User: How can a nanobody grip a site where oily side chains lie among both positive and negative charges? The target is a ubiquitin-like domain-containing protein from Tulasnella calospora MUT 4182.

Target: MSDFKLIVTDKLGRQVTVTANPSTTVDQLKELVADKTGLSGPEIILGKKNTYVIYSNGTATLSNYKIDERTPLFMRQ

Starting nanobody: QVQLQESGGGLVQAGGSLRLSCAVSGSISSLHEMDWYRQAPGKQRELVASLTNLGRTDYADSVKGRFTITRDNAKNTVYLQMNSLKPEDTAVYYCHAVRVILSGGDYIQPYWGQGTQVTVSS

Co-folded model of the target and the binder:
Amino acid sequence: MSDFKLIVTDKLGRQVTVTANPSTTVDQLKELVADKTGLSGPEIILGKKNTYVIYSNGTATLSNYKIDERTPLFMRQ
Amino acid sequence: QVQLQESGGGLVQAGGSLRLSCAVSGSISSLHEMDWYRQAPGKQRELVASLTNLGRTDYADSVKGRFTITRDNAKNTVYLQMNSLKPEDTAVYYCHAVRVILSGGDYIQPYWGQGTQVTVSS
């Protein structure tokens, strides 16, 4: 139910904050990031910061991946 | 697998230019991204320039307008052209690459070169 904030960091350490909830899909999260950055949503690759993990299933929800407000995210394009 | 080897470093006067090369063993076309990092004495390694397989480039603010990353797929080589060099550009420069793996689990595979020294004297 509750919305939470996620911090997404790129290779240069630039950060954006987006508001999402457990039912948000990975594709929807990409579009939230795209709206804030001017990037193309489908070209964004999201992962867990400081790991090699990619969240590649666009229809999976944040809860499916166990992503919450304490999960630091990374993006590349 | 993939191996990266830098060359082209050396000593140069401030205001000068150098071109670094990164030779890729294996197929450069299989790599999602090629980057240059640098590490100055007593500092953390920092991204300098990045080039993705979609042709997108990005640069650290400290080098924008002075450095250019390019690649030559026929030669399996990535370059960093460094112009208007400053003493603060003195560092070991590392070639870095990323492969995106979408089979058997989704992850990135990084590769690092050994580094090449660039020294800019005033």

Reply: It has to cover nonpolar surface while compensating for the water it strips from charged groups. All structures and binding changes here come from computational prediction, with no laboratory measurement. Numbering is sequential along each chain, and residues belong to the nanobody unless assigned to the target.

User: What does I108L do in CDR3?

Reply: Ile108 rests against target Tyr52 and Arg76, sharing a backbone hydrogen bond with that tyrosine. The mutant is expected to be a stronger binder and becomes the parent, the design on which further edits are made. Leucine keeps those contacts and adds target Ile54 and Phe74, probably because branching farther from the backbone suits this nonpolar patch.

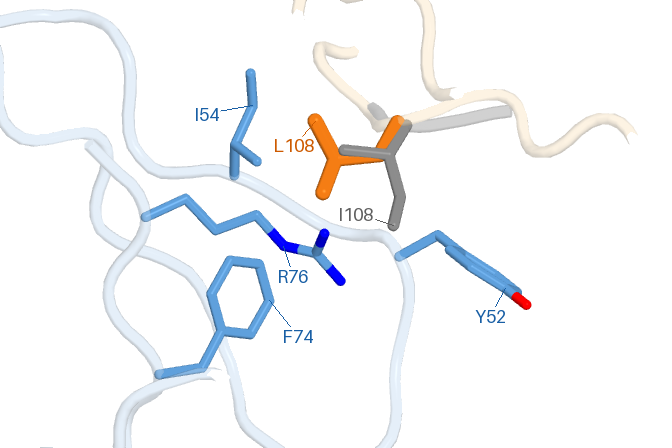
I108L, with the old side chain gray, the new one orange, and target Tyr52, Ile54, Phe74 and Arg76 blue. The close-ups each come from a single predicted structure, whose polar contacts are dashed; the description keeps to bonds found in a majority of the models.

User: What about E33M+Y107I?

Reply: Glu33 in CDR1 forms salt bridges with target Lys11 and Arg76, while Tyr107 in CDR3 leans on target Tyr52. The pair is computed to be highly unfavorable, so the parent stays. The mutant cannot be placed reliably on the target. Losing the salt bridges is a plausible cause, though neither edit is isolated.

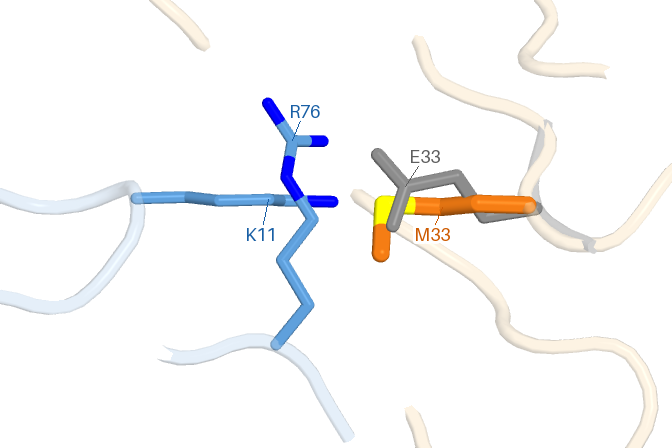
E33M overlaid on the parent's pose, beside target Lys11 and Arg76.

User: And L54N+Y107R?

Reply: Leu54 in CDR2 lies against target Glu43, and Tyr107 against target Tyr52. This combination is predicted to boost binding and becomes the parent. Asn54 hydrogen-bonds to target Glu43, while Arg107 only grazes target Tyr52 and Ile54. Arg56 trades its salt bridge with target Glu43 for a hydrogen bond to target Gln77. An amide may suit the acidic neighbor better than leucine does, but either edit could supply the gain.

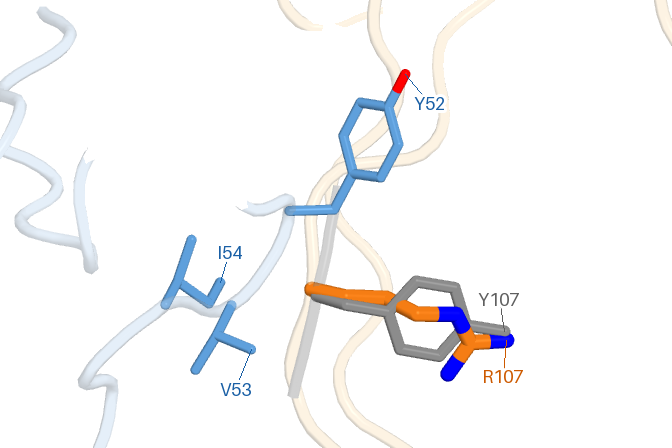
Y107R beside target Tyr52, Val53 and Ile54.

User: How does D58N fare?

Reply: Asp58 in CDR2 forms a salt bridge with target Arg14, touches target Leu12 and sits near the like charge of target Asp10. A weaker binder is expected. Asn58 makes only faint contacts, and Glu33 loses its bridge to target Arg76, although Tyr37 gains a hydrogen bond to target Lys11. The acid's attraction apparently outweighs the nearby repulsion.

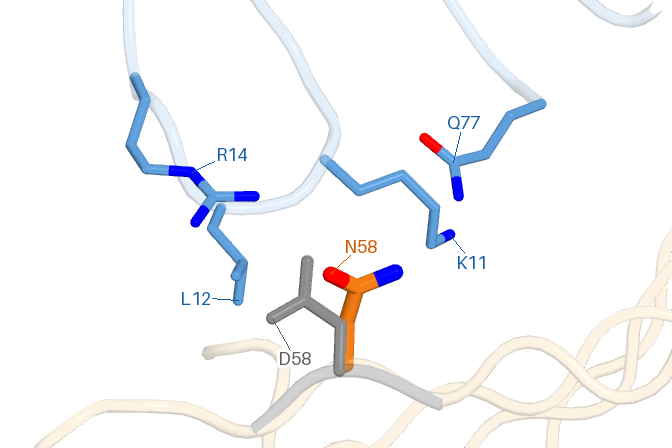
D58N among target Lys11, Leu12, Arg14 and Gln77.

User: What happens with T52R?

Reply: Thr52 in CDR2 lightly brushes target Lys11 and Gln77. The edit is predicted to diminish binding. Arg52 settles against target Gln77, but surrounding polar contacts rearrange, and the bridge from Glu33 to target Arg76 disappears. A long cation may fit poorly near the target's basic residues.

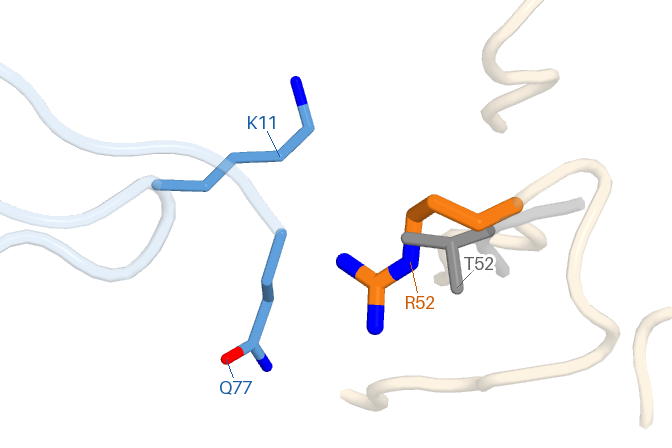
T52R with target Lys11 and Gln77.

User: What about N54G+D58N+L108I?

Reply: Asn54 hydrogen-bonds to target Glu43, Asp58 pairs with target Arg14, and Leu108 contacts target Ile54, Phe74 and Arg76. The mutant is expected to be a much weaker binder. Gly54 has no lasting contact, Asn58 lacks the salt bridge, and Ile108 meets target Tyr52 and Arg76 but misses target Ile54 and Phe74. These losses probably add up.

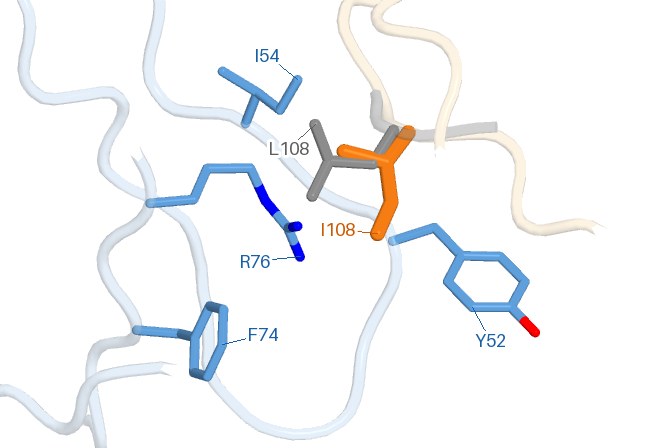
L108I against target Tyr52, Ile54, Phe74 and Arg76.

User: And T52E+L108P?

Reply: Thr52 skims target Lys11 and Gln77, while Leu108 covers the nonpolar patch and bonds to the backbone of target Tyr52. Together the edits are predicted to diminish binding sharply, and no dependable binding geometry emerges. Proline lacks a backbone amide hydrogen and may disrupt that pairing, though Glu52 could also contribute.

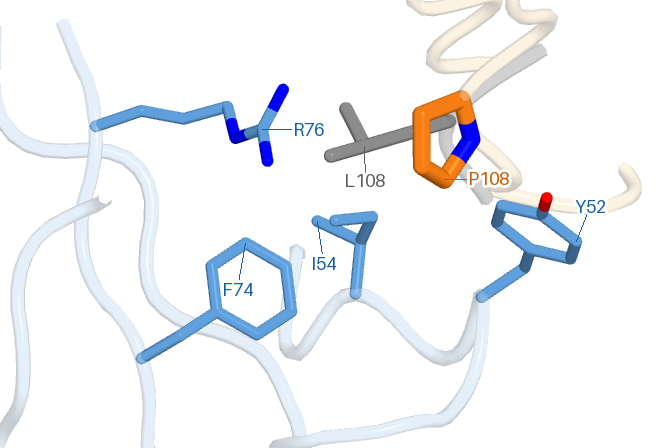
L108P with target Tyr52, Ile54, Phe74 and Arg76.

User: What does N54K+R56Q+L108W do?

Reply: Asn54 and Arg56 hydrogen-bond to target Glu43 and Gln77, respectively, and Leu108 touches target Ile54, Phe74 and Arg76. The set is computed to be unfavorable. Lys54 scarcely reaches target Glu43, which bonds to Gln56 instead. Trp108 keeps the backbone bond and spreads onto target Ile45 and Tyr52, but leaves target Phe74. Fit may matter more than size here, although the CDR2 edits cloud that reading.

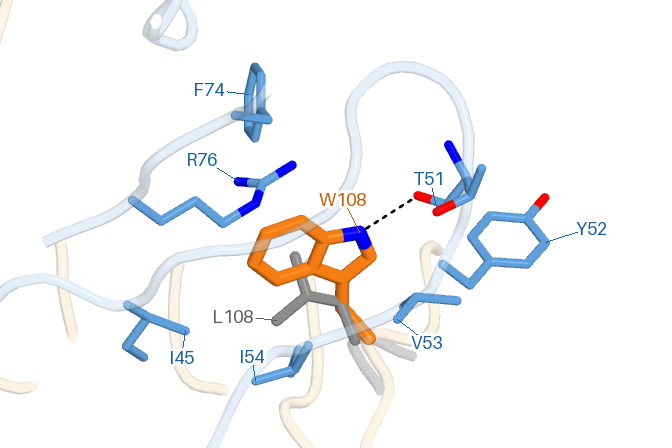
L108W among target Ile45, Tyr52, Ile54, Phe74 and Arg76.

User: How about H32T?

Reply: His32 in CDR1 sits against target Ile45. This mutant is expected to be a weaker binder. Thr32 loses that contact and merely brushes target Gln77, suggesting that it is too short to replace the ring.

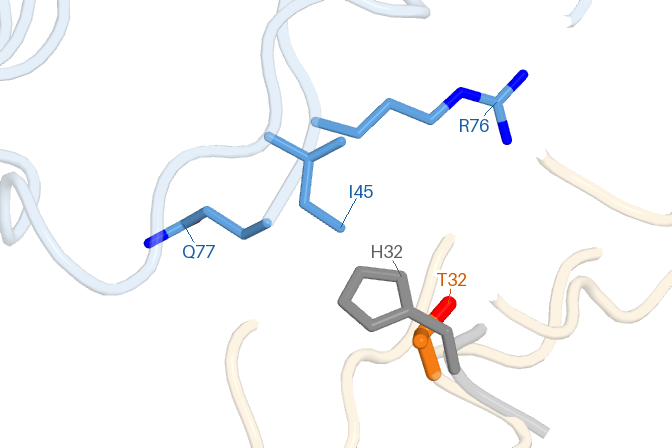
H32T near target Ile45, Arg76 and Gln77.

User: And D106A?

Reply: Asp106 in CDR3 touches target Ile54 and Ser56, pairing backbones with the former and hydrogen-bonding to the latter. Predicted binding is essentially unchanged, and the parent is retained. Ala106 loses target Ser56 but keeps both the packing and the backbone bond with target Ile54, so the carboxylate seems dispensable.

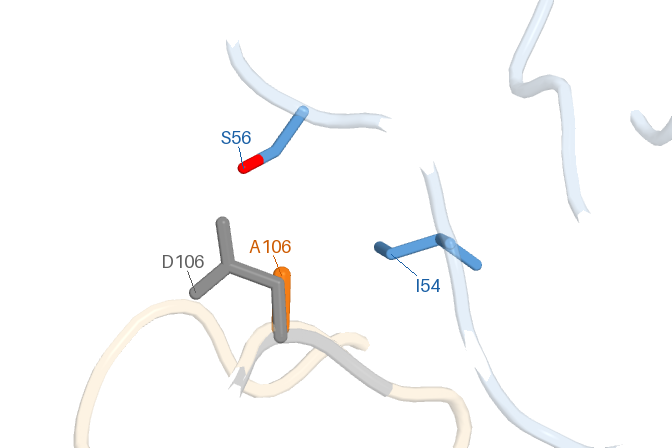
D106A beside target Ile54 and Ser56.

User: What comes of D58Q+I101Y?

Reply: Asp58 contacts target Leu12 and Arg14, while Ile101 in CDR3 just grazes target Ile54. The pair is computed to be strongly unfavorable. Gln58 still touches target Leu12 but has no salt bridge, and Tyr101 remains marginal. Asp106 also loses its backbone bond, and Leu108 leaves target Phe74. Both the lost charge and a disturbed CDR3 may contribute.

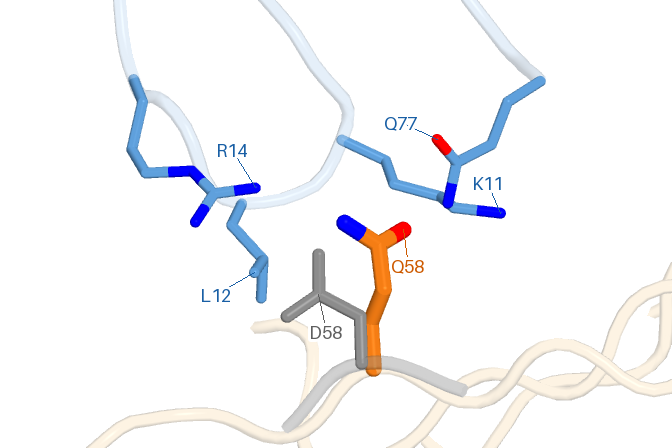
D58Q among target Lys11, Leu12, Arg14 and Gln77.

User: What about D58S+L108Y?

Reply: Asp58 bridges to target Arg14, and Leu108 lies on target Ile54, Phe74 and Arg76. A far weaker binder is expected. Ser58 makes only glancing contacts. Tyr108, like tryptophan, keeps the backbone bond and gains target Ile45 and Tyr52 while missing target Phe74. That altered fit may compound the loss of the salt bridge.

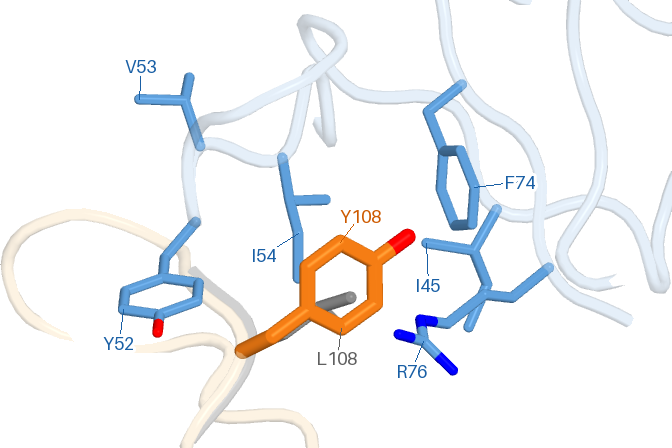
L108Y among target Ile45, Tyr52, Ile54, Phe74 and Arg76.

User: And D58G?

Reply: Asp58 rests on target Leu12 and pairs with target Arg14. Glycine here is predicted to diminish binding. Only a faint touch on target Leu12 remains. Tyr37 gains a hydrogen bond to target Lys11 and Arg56 a salt bridge to target Glu43, but these apparently cannot replace the acid.

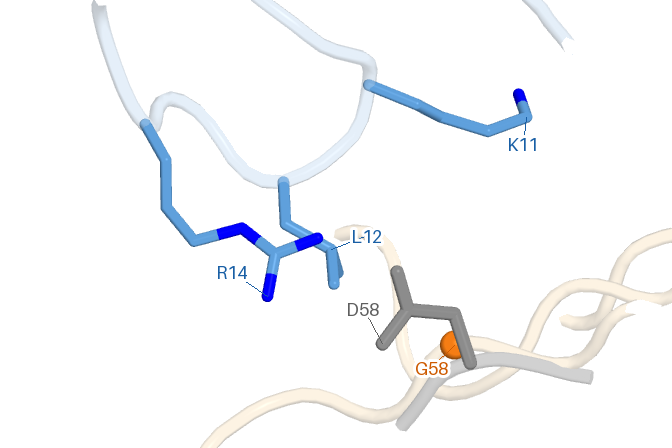
D58G beside target Lys11, Leu12 and Arg14.

User: How does E33A+D58E+H96N fare?

Reply: Glu33 bridges to target Lys11 and Arg76, Asp58 bridges to target Arg14, and His96 in CDR3 has no persistent target contact. The combination is computed to be favorable and becomes the parent. Glu58 pairs with both target Lys11 and Arg14 while still touching target Leu12. Ala33 hardly reaches target Arg76, which now pairs with Asp35 and no longer meets Leu108. Asn96 makes no lasting contact. His32 gains a hydrogen bond to the backbone of target Gln77, and Arg56 returns to target Glu43. The longer Glu58 and Asp35 seem to take over Glu33's partners, though no single edit can be credited.

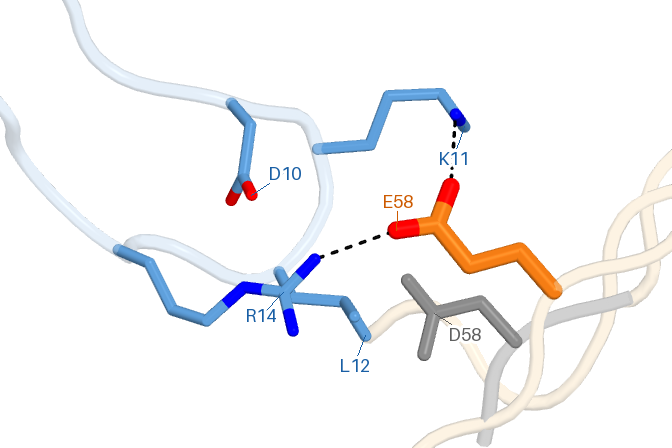
D58E among target Asp10, Lys11, Leu12 and Arg14.

User: What about D35Y+N54M+D106N?

Reply: Asp35 in CDR1 pairs with target Arg76, Asn54 now only skims target Glu43, and Asp106 bonds to target Ile54 and Ser56. The mutant is expected to be a much weaker binder. Its placement is too uncertain to assign contacts. Since Asp106 tolerates alanine in the earlier parent, replacing Asp35 with a bulky neutral ring is the likelier cause, but this remains an inference.

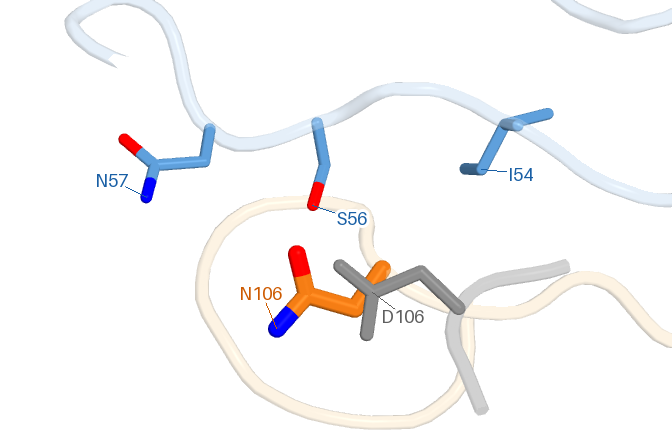
D106N overlaid on the parent's pose, near target Ile54, Ser56 and Asn57.

User: And T52I+P110G?

Reply: Thr52 now rests against target Gln77, and Pro110 in CDR3 against target Tyr52. These edits are computed to be unfavorable. Ile52 keeps its contact, whereas Gly110 loses target Tyr52, which Arg107 now meets. Removing proline may cost both packing and loop rigidity, although an effect of Ile52 cannot be excluded.

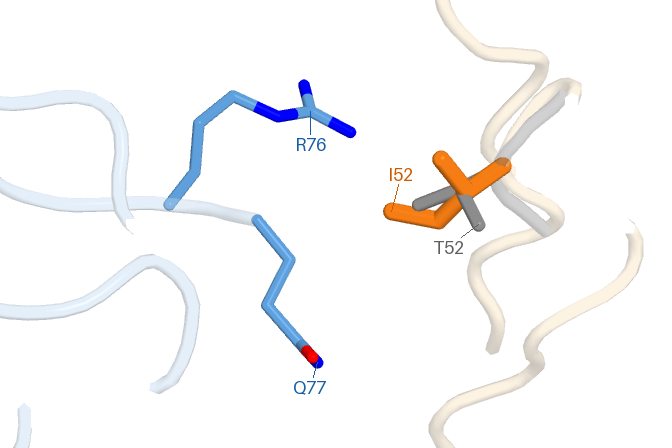
T52I beside target Arg76 and Gln77.

User: What does D35H do?

Reply: Asp35 holds the salt bridge to target Arg76. The edit is predicted to diminish binding greatly. His35 hydrogen-bonds to that arginine, but the nanobody shifts on the target. A mostly neutral ring seems a poor substitute for the charge, perhaps especially with Glu33 gone.

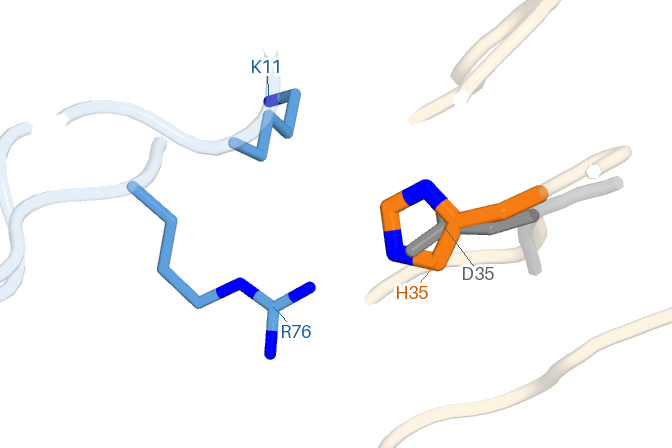
D35H with target Lys11 and Arg76.

User: Which design is best overall?

Reply: The parent carrying E33A+L54N+D58E+H96N+Y107R+I108L is expected to be a much stronger binder than the starting nanobody, and its interface is modelled with confidence.

Its sequence: QVQLQESGGGLVQAGGSLRLSCAVSGSISSLHAMDWYRQAPGKQRELVASLTNNGRTEYADSVKGRFTITRDNAKNTVYLQMNSLKPEDTAVYYCNAVRVILSGGDRLQPYWGQGTQVTVSS

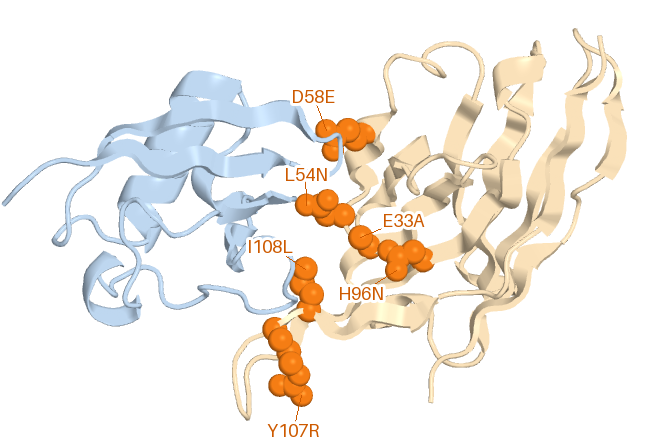
The final complex, with the target pale blue, the nanobody pale orange, and side chains that differ from the start as orange spheres.

User: What does this target want from a binder?

Reply: The predictions favor acids facing its basic residues: Glu58 for target Lys11 and Arg14, and Asp35 for target Arg76. Glu33 appears expendable when other acids cover its partners. Arg56 supplies a matching positive charge for target Glu43.

In CDR3, they favor backbone pairing from positions 106 and 108 to target Ile54 and Tyr52, respectively. Position 106 accepts aspartate or alanine, while 108 does best with leucine, which reaches target Phe74. The rings of His32 and Pro110 add packing against target Ile45 and Tyr52, framework Leu47 meets target Lys11 and Leu12, and a compact Thr52 sits by target Gln77.

The predictions argue against neutral residues at 35 or 58, threonine at 32 and arginine at 52. Proline or large aromatics at 108 and glycine at 110 also look worth avoiding, though that evidence comes only from combined edits.